The target is a DUF3276 family protein from unclassified Flavobacteriaceae.

Target sequence: MDVNKIHRSPVMSHRFRSRHKTYFFDIYENKHGNHYLKLTQSIRDINSTAENPQYFRETLHIYEDSIYEFYQHFKEVIRLIEQKNKNNPSIKRKCG

Starting minibinder sequence: GVEERMEALARELERNEKLQESAFVIIRQFTLEELRAFIEALEKSDDPDAKALARLARELLDVVEAGASEDEIDQILTNAEVRFLDILEARRNQ

Every structure and effect described here is a computed prediction, and none has been confirmed by experiment.

The first trial mutates the binder's Leu77 to Thr, in helix 5, and the predicted effect is neutral. Leucine rests against His7, in a loop near the target's N terminus, while the shorter threonine only grazes it. That suggests this bit of packing contributes little on its own. The starting design remains the reference, the best design so far, on which each new trial is built.

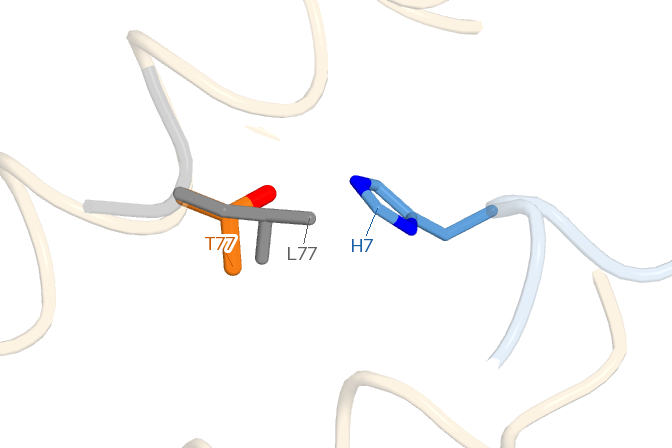
Leu77 to Thr beside the target's His7, with the old side chain in gray, the new one in orange and target residues in blue. Each close-up shows one of several predicted models, with close polar atoms joined by dashes; the description keeps to bonds found in a majority of the models.

Trial 2 changes Leu85 to Asn, farther along helix 5, and predicted stability stays about the same. Leucine lies against the target's Arg15 and Arg17. Asparagine keeps only Arg17, but the binder's Val25 now meets Arg15, which may make up the difference. We keep the leucine.

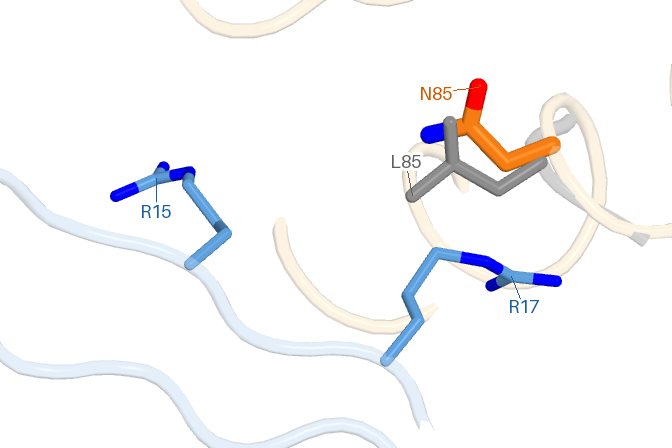
Leu85 to Asn, with the target's Arg15 and Arg17.

In trial 3 we combine Thr31 to Ile, Glu70 to Asp and Gln75 to Asn. The set is predicted to destabilize the complex severely. In the reference, Thr31, in a binder loop, touches the target's Asn4. From helix 5, Glu70 hydrogen-bonds to the target's His7 and the backbone of its Arg8, and Gln75 to its Arg57. Shorter side chains might fall short of these partners, but the variant cannot be placed reliably, so we cannot tell which mutation matters.

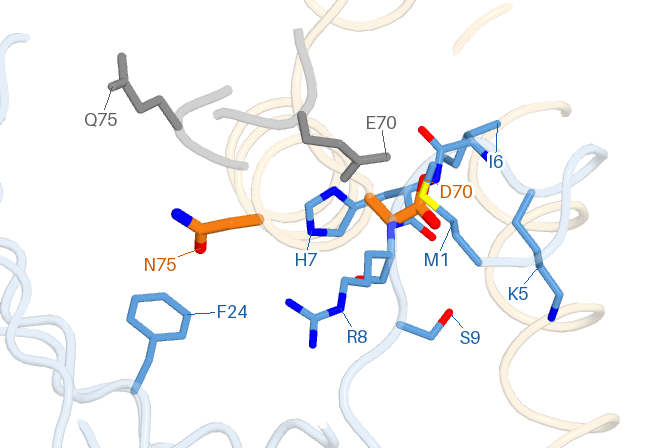
Glu70 to Asp and Gln75 to Asn, laid onto the earlier design's pose, near target residues including His7, Arg8 and Phe24.

Trial 4 brings Leu60 to Arg, Arg83 to Phe and Asp86 to Asn, with a strongly negative predicted effect. Leu60, in helix 4, only brushes the target's Ile6. In helix 5, Arg83 lies against the target's Pro53 and Tyr55 and bonds to its Ala50 backbone, while Asp86 forms salt bridges with its Arg17 and Arg44. Removing a negative charge between arginines is plausibly costly, though with no dependable structure for the variant, that is conjecture.

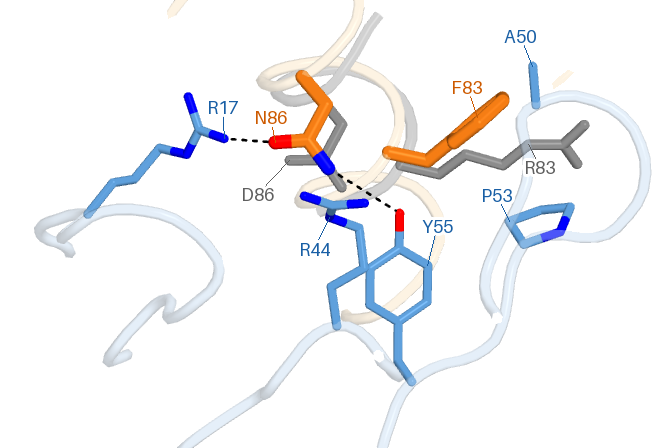
Asp86 to Asn and Arg83 to Phe, with the target's Arg17, Arg44, Ala50, Pro53 and Tyr55.

Next, trial 5 takes Ile27 to Thr, Val82 to Trp and Leu85 to His. Together they are predicted to destabilize the complex greatly. Ile27, in helix 2, has only a glancing contact with the target's Ile6, but Val82, in helix 5, nestles among its Thr22, Phe24 and Tyr55. Tryptophan may be too big there, and histidine may suit the arginines beside position 85 poorly. The binder's placement is too uncertain to check either idea.

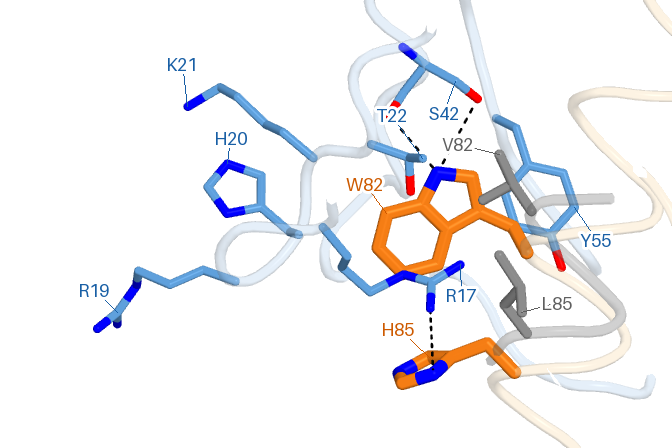
Val82 to Trp and Leu85 to His, among target residues including Arg17, Thr22 and Tyr55.

Trial 6 changes Asp74 to Tyr, in helix 5, and the predicted effect is positive. Aspartate touches the target's His7 and forms a salt bridge with its Lys38. Tyrosine gives up that bridge but lies against His7, Lys38 and Thr40, and hydrogen-bonds to the target's Asp26 and Thr40. The likely advantage is a ring that covers more surface and carries a hydroxyl out to polar partners on the strands. Nearby, the binder's Thr78 gains a hydrogen bond to the target's Arg57, and the binder's Arg28 trades a bond to Ser9 for one to Tyr28. This design becomes the reference.

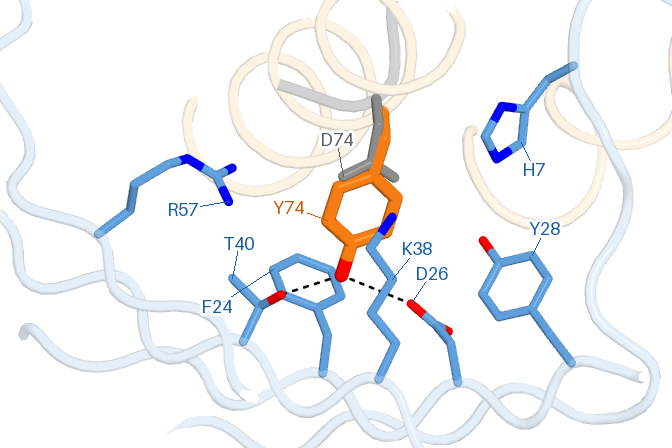
Asp74 to Tyr, surrounded by the target's His7, Phe24, Asp26, Tyr28, Lys38, Thr40 and Arg57.

Trial 7 makes Glu70 to Asp by itself, and predicted stability is essentially unchanged. The shorter acid still hydrogen-bonds to the target's His7 and Arg8 backbone, so either length seems to serve. The binder's Arg28 loses its bond to the target's Tyr28 at no apparent cost. This points toward the other mutations in trial 3, although the background there was different. Glu70 stays.

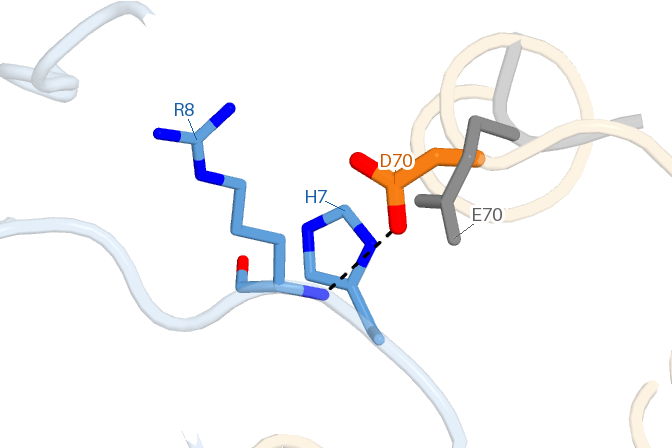
Glu70 to Asp, with the target's His7 and Arg8.

For trial 8 we have Leu32 to Pro, Leu77 to Phe and Glu89 to Ile. The predicted effect is sharply negative. Leu32, in helix 3, touches the target's Ile6 and makes a backbone hydrogen bond with its Asn4, and proline has no amide hydrogen to donate. Phenylalanine adds bulk beside the target's His7, and isoleucine cannot replace the salt bridge from Glu89, in helix 5, to its Arg17. Any of these could contribute, and no reliable binding arrangement emerges.

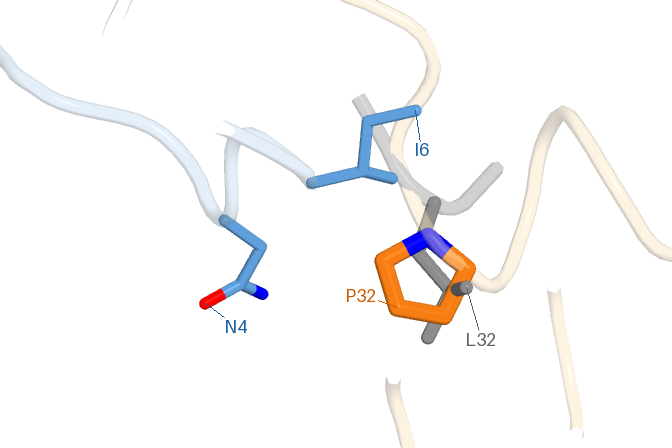
Leu32 to Pro, laid onto the earlier design's pose, with the target's Asn4 and Ile6.

Trial 9 makes Arg28 to Lys, Tyr74 to Phe and Arg83 to Lys. These are predicted to destabilize the complex heavily. Arg28, in helix 2, forms a salt bridge with the target's Asp26, and Arg83 rests against its Pro53 and Tyr55. Lysine keeps the charge but lacks arginine's flat hydrogen-bonding head, while phenylalanine lacks the hydroxyl that Tyr74 offers to the target's Asp26 and Thr40. The variant's position is uncertain and the causes are inseparable, but conservative substitutions can evidently add up to a large effect.

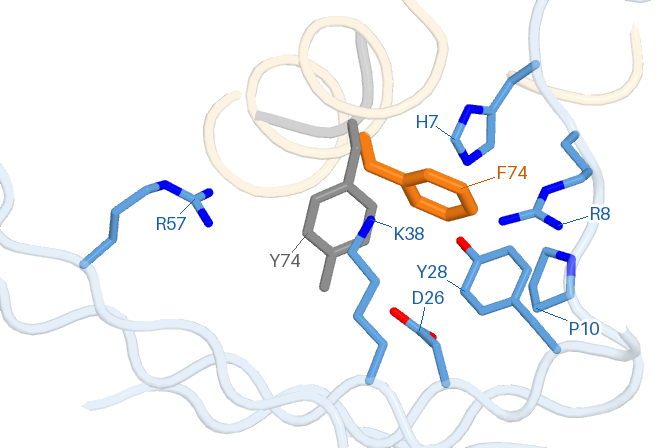
Tyr74 to Phe, laid onto the earlier design's pose, near target residues including His7, Asp26, Tyr28 and Lys38.

Trial 10 groups Ala66 to Ser, Asp71 to Glu and Ile76 to Lys, and is predicted to stabilize the complex. Position 66, in helix 4, and position 76, in helix 5, have no lasting contact with the target before or after. At 71, aspartate hardly reaches the target's Lys38, whereas glutamate forms a salt bridge with it. That bridge is an appealing explanation, but the trial does not isolate it. All three mutations go into the reference.

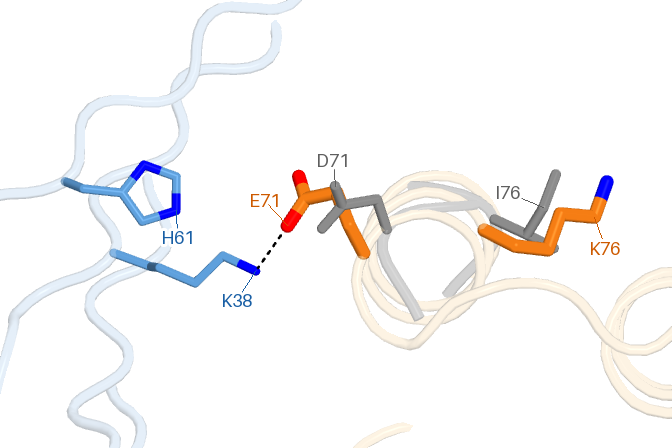
Asp71 to Glu and Ile76 to Lys, with the target's Lys38 and His61.

With Leu13 to Phe, Lys18 to Glu and Asp47 to Phe, trial 11 has a positive predicted effect. These positions sit in helix 1, helix 2 and a loop, and neither the old nor the new residues engage the target consistently. The binder's Tyr74 regains its packing against the target's Thr40, but the contacts do not really explain the result. We carry all three forward.

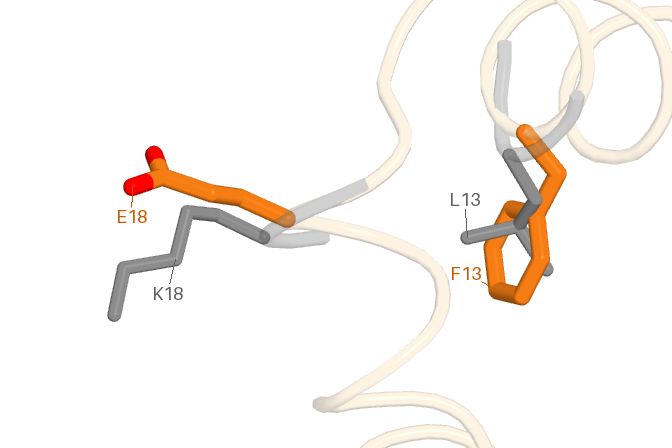
Leu13 to Phe and Lys18 to Glu, with no target residue close enough to be drawn.

Trial 12 takes Gln29 to Ser, Glu71 to Asp and Arg91 to Ala. This time the mutations are predicted to destabilize the complex. Gln29, in helix 2, hydrogen-bonds to the target's Ser9 and has a backbone bond with its Lys5, and serine keeps only the latter. Aspartate at 71 still bridges to the target's Lys38, so that bridge does not strictly require glutamate. Position 91, in helix 5, stays clear of the target. The missing Ser9 bond may matter, but the binder's Gln75 also loses its bond to the target's Thr59, amid other shifts.

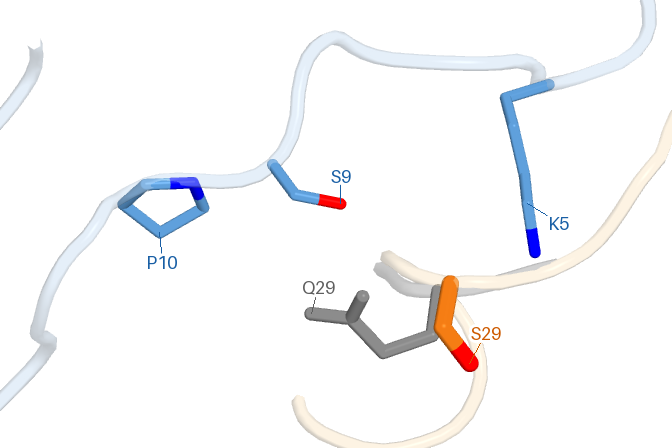
Gln29 to Ser, with the target's Lys5, Ser9 and Pro10.

Trial 13 introduces Arg28 to Asn, Gln75 to Tyr and Val82 to Phe, and the predicted effect is very negative. Asparagine gives up the salt bridge to the target's Asp26 and a hydrogen bond to its Ser13, making a backbone bond with Ser9 instead. Tyrosine at 75 leans on the target's Arg57, where glutamine hydrogen-bonded to Arg57 and Thr59. Phenylalanine at 82 leaves the target's Phe24 and spreads toward its Arg17, Ser42 and Arg44. The binder's Glu71 also loses its salt bridge. Broader contact at one position evidently does not offset the combined disruption.

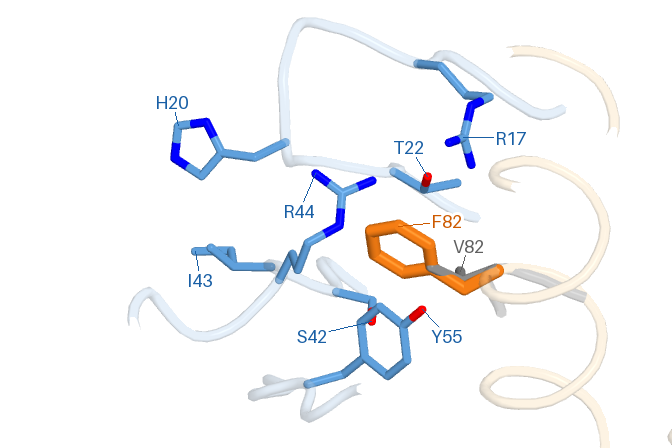
Val82 to Phe, among target residues including Arg17, Thr22, Ser42, Arg44 and Tyr55.

In trial 14, the mutations are Tyr74 to Asp, Leu77 to Ile and Arg83 to Glu. A large destabilization of the complex is predicted. Isoleucine still touches the target's His7, and glutamate still lies against its Tyr55, adding Pro53. The greater change is at 74. Aspartate forms salt bridges with the target's Lys38 and Arg57, but loses the ring's broad packing and puts a negative charge near its Asp26. That makes position 74 the leading suspect, though three mutations are in play.

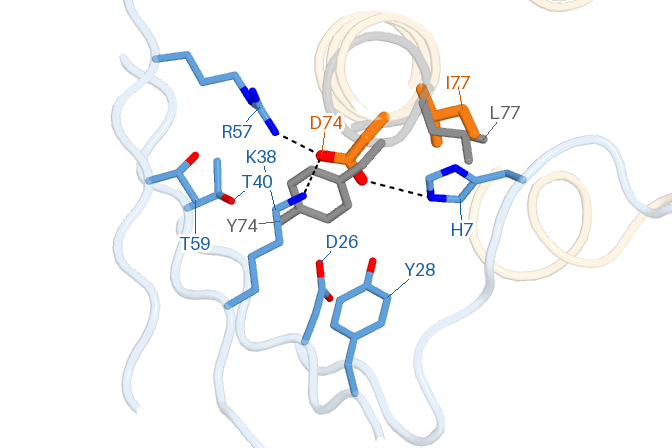
Tyr74 to Asp and Leu77 to Ile, with target residues including His7, Asp26, Lys38, Thr40 and Arg57.

Trial 15 stays within helix 5, with Glu81 to Lys, Val82 to Ile and Glu89 to Ala. Its predicted effect is strongly negative. In the reference, Glu81 pairs with the target's Arg15 and Glu89 with its Arg17. One charge is now reversed and the other removed, while isoleucine enlarges the residue facing the target's Phe24 and Tyr55. A charge mismatch is a reasonable inference, but there is no trustworthy structure to support it.

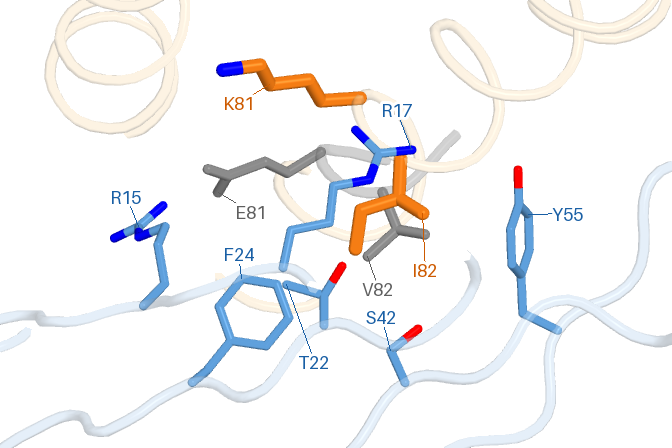
Val82 to Ile and Glu81 to Lys, with the target's Arg15, Arg17, Thr22, Phe24, Ser42 and Tyr55.

Trial 16 makes Tyr74 to Asp alone, which is predicted to destabilize the complex greatly. Again aspartate bridges to the target's Lys38 and Arg57, sits near its Asp26, and loses contact with its Tyr28 and Thr40. The binder's Gln75 also drops its hydrogen bonds to the target's Arg57 and Thr59. So this mutation is enough to produce a loss like that in trial 14, despite the new salt bridges.

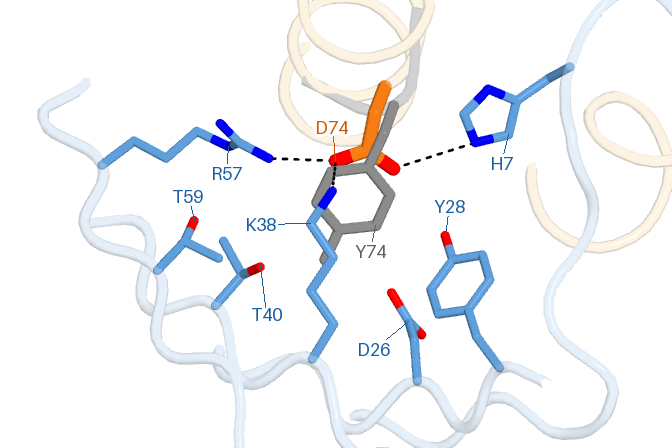
Tyr74 to Asp, with the target's His7, Asp26, Tyr28, Lys38, Thr40, Arg57 and Thr59.

Trial 17 changes Tyr74 to Asn, and the predicted effect is heavily negative. Asparagine touches the target's His7 and hydrogen-bonds to its Tyr28, but no longer reaches Asp26, Lys38 or Thr40. The binder's Arg28 loses its salt bridge to Asp26 as well. Since asparagine is uncharged, repulsion cannot be the whole story at this position. Both short residues lack tyrosine's reach and surface, which is the likelier common cause.

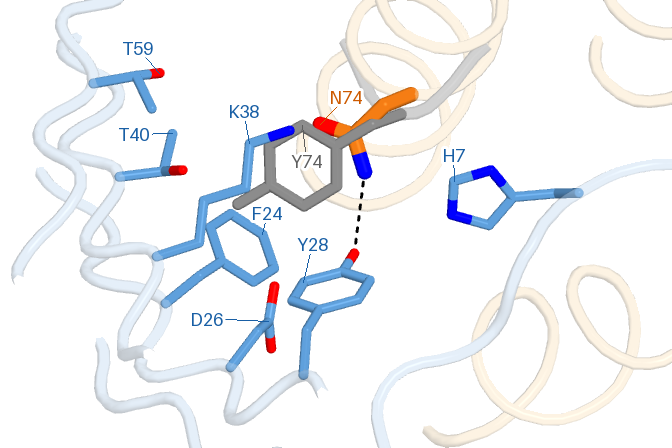
Tyr74 to Asn, with target residues including His7, Asp26, Tyr28, Lys38 and Thr40.

Trial 18 combines Arg28 to Ile, Phe30 to Lys and Glu70 to Val, a set predicted to destabilize the complex severely. Isoleucine cannot form Arg28's salt bridge with the target's Asp26, nor can valine supply Glu70's side-chain hydrogen bonds to its His7 and Arg8. Phe30, in a binder loop, pairs backbone to backbone with the target's Ile6, and lysine might disturb that loop. The variant has no convincing placement, so these remain possibilities.

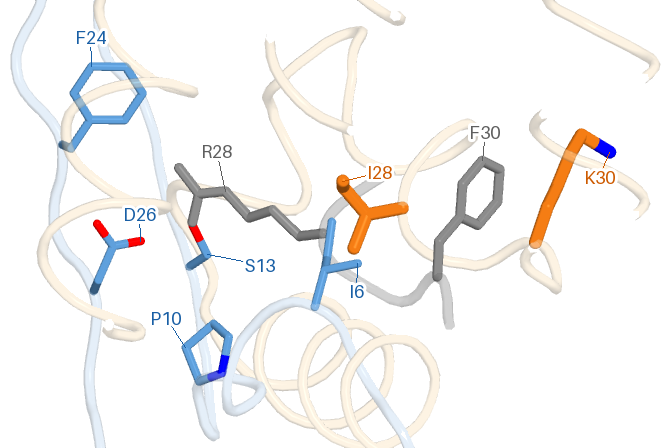
Arg28 to Ile and Phe30 to Lys, laid onto the earlier design's pose, with the target's Ile6, Pro10, Ser13, Phe24 and Asp26.

Trial 19 makes Glu33 to Ile, Val64 to Leu and Leu85 to Ala, with a negative predicted effect. Position 33, in helix 3, keeps away from the target, and position 64, in helix 4, touches its Ile6 with either side chain. Alanine at 85 keeps the target's Arg17 and loses Arg15, but so did asparagine, harmlessly, in trial 2. The binder's Arg28 now sits near the like charge of Arg15, and its Tyr74 loses packing against the target's Asp26. These shifts may contribute, but no single mutation can be blamed.

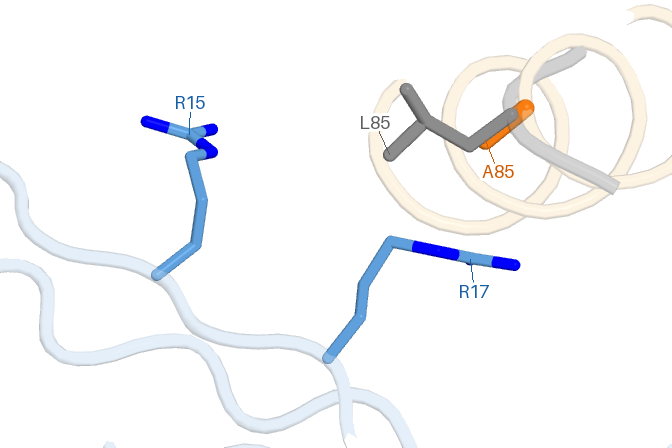
Leu85 to Ala, with the target's Arg15 and Arg17.

The best design overall is the reference from trial 11. It carries Leu13 to Phe, Lys18 to Glu, Asp47 to Phe, Ala66 to Ser, Asp71 to Glu, Asp74 to Tyr and Ile76 to Lys. It is predicted to form a far more stable complex than the starting design, with a confidently modelled interface.

Final sequence: GVEERMEALAREFERNEELQESAFVIIRQFTLEELRAFIEALEKSDFPDAKALARLARELLDVVESGASEEEIYQKLTNAEVRFLDILEARRNQ

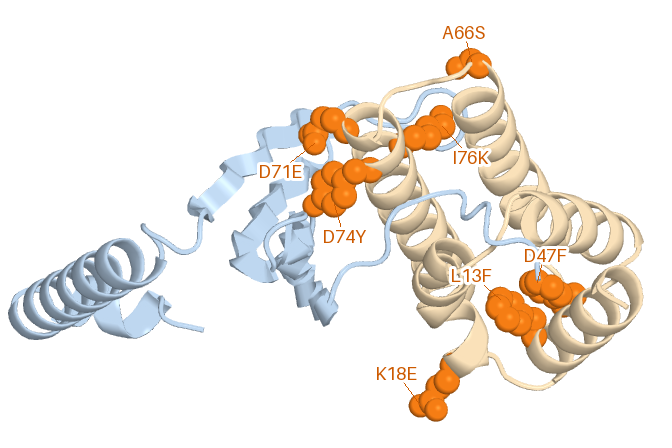
The whole final complex, with the target in pale blue, the binder in pale orange and the side chains that differ from the start as orange spheres.

So what does this target want? Most clearly, the predictions favor tyrosine at binder position 74, lying among the target's His7, Tyr28 and Lys38 and hydrogen-bonding to its Asp26 and Thr40. Short polar residues there are best avoided.

The remaining preferences rest mainly on modelled contacts and grouped mutations, so they are less certain. Along helix 5, the predictions favor acids at 71, 81, 86 and 89, facing the target's Lys38, Arg15, Arg17 and Arg44. They also favor a compact valine at 82, against its Thr22, Phe24 and Tyr55, and glutamine at 75, bonding to its Arg57 and Thr59. Arginine at 28 answers the target's Asp26. The target's N-terminal loop is held by Gln29, the backbone at 30 and 32, hydrophobic side chains around its Ile6, and an acid of either length at 70. Positions 77 and 85 each tolerate a polar substitute. The predictions argue for caution with proline at 32, large rings at 82, and any mutation that removes or reverses the paired charges.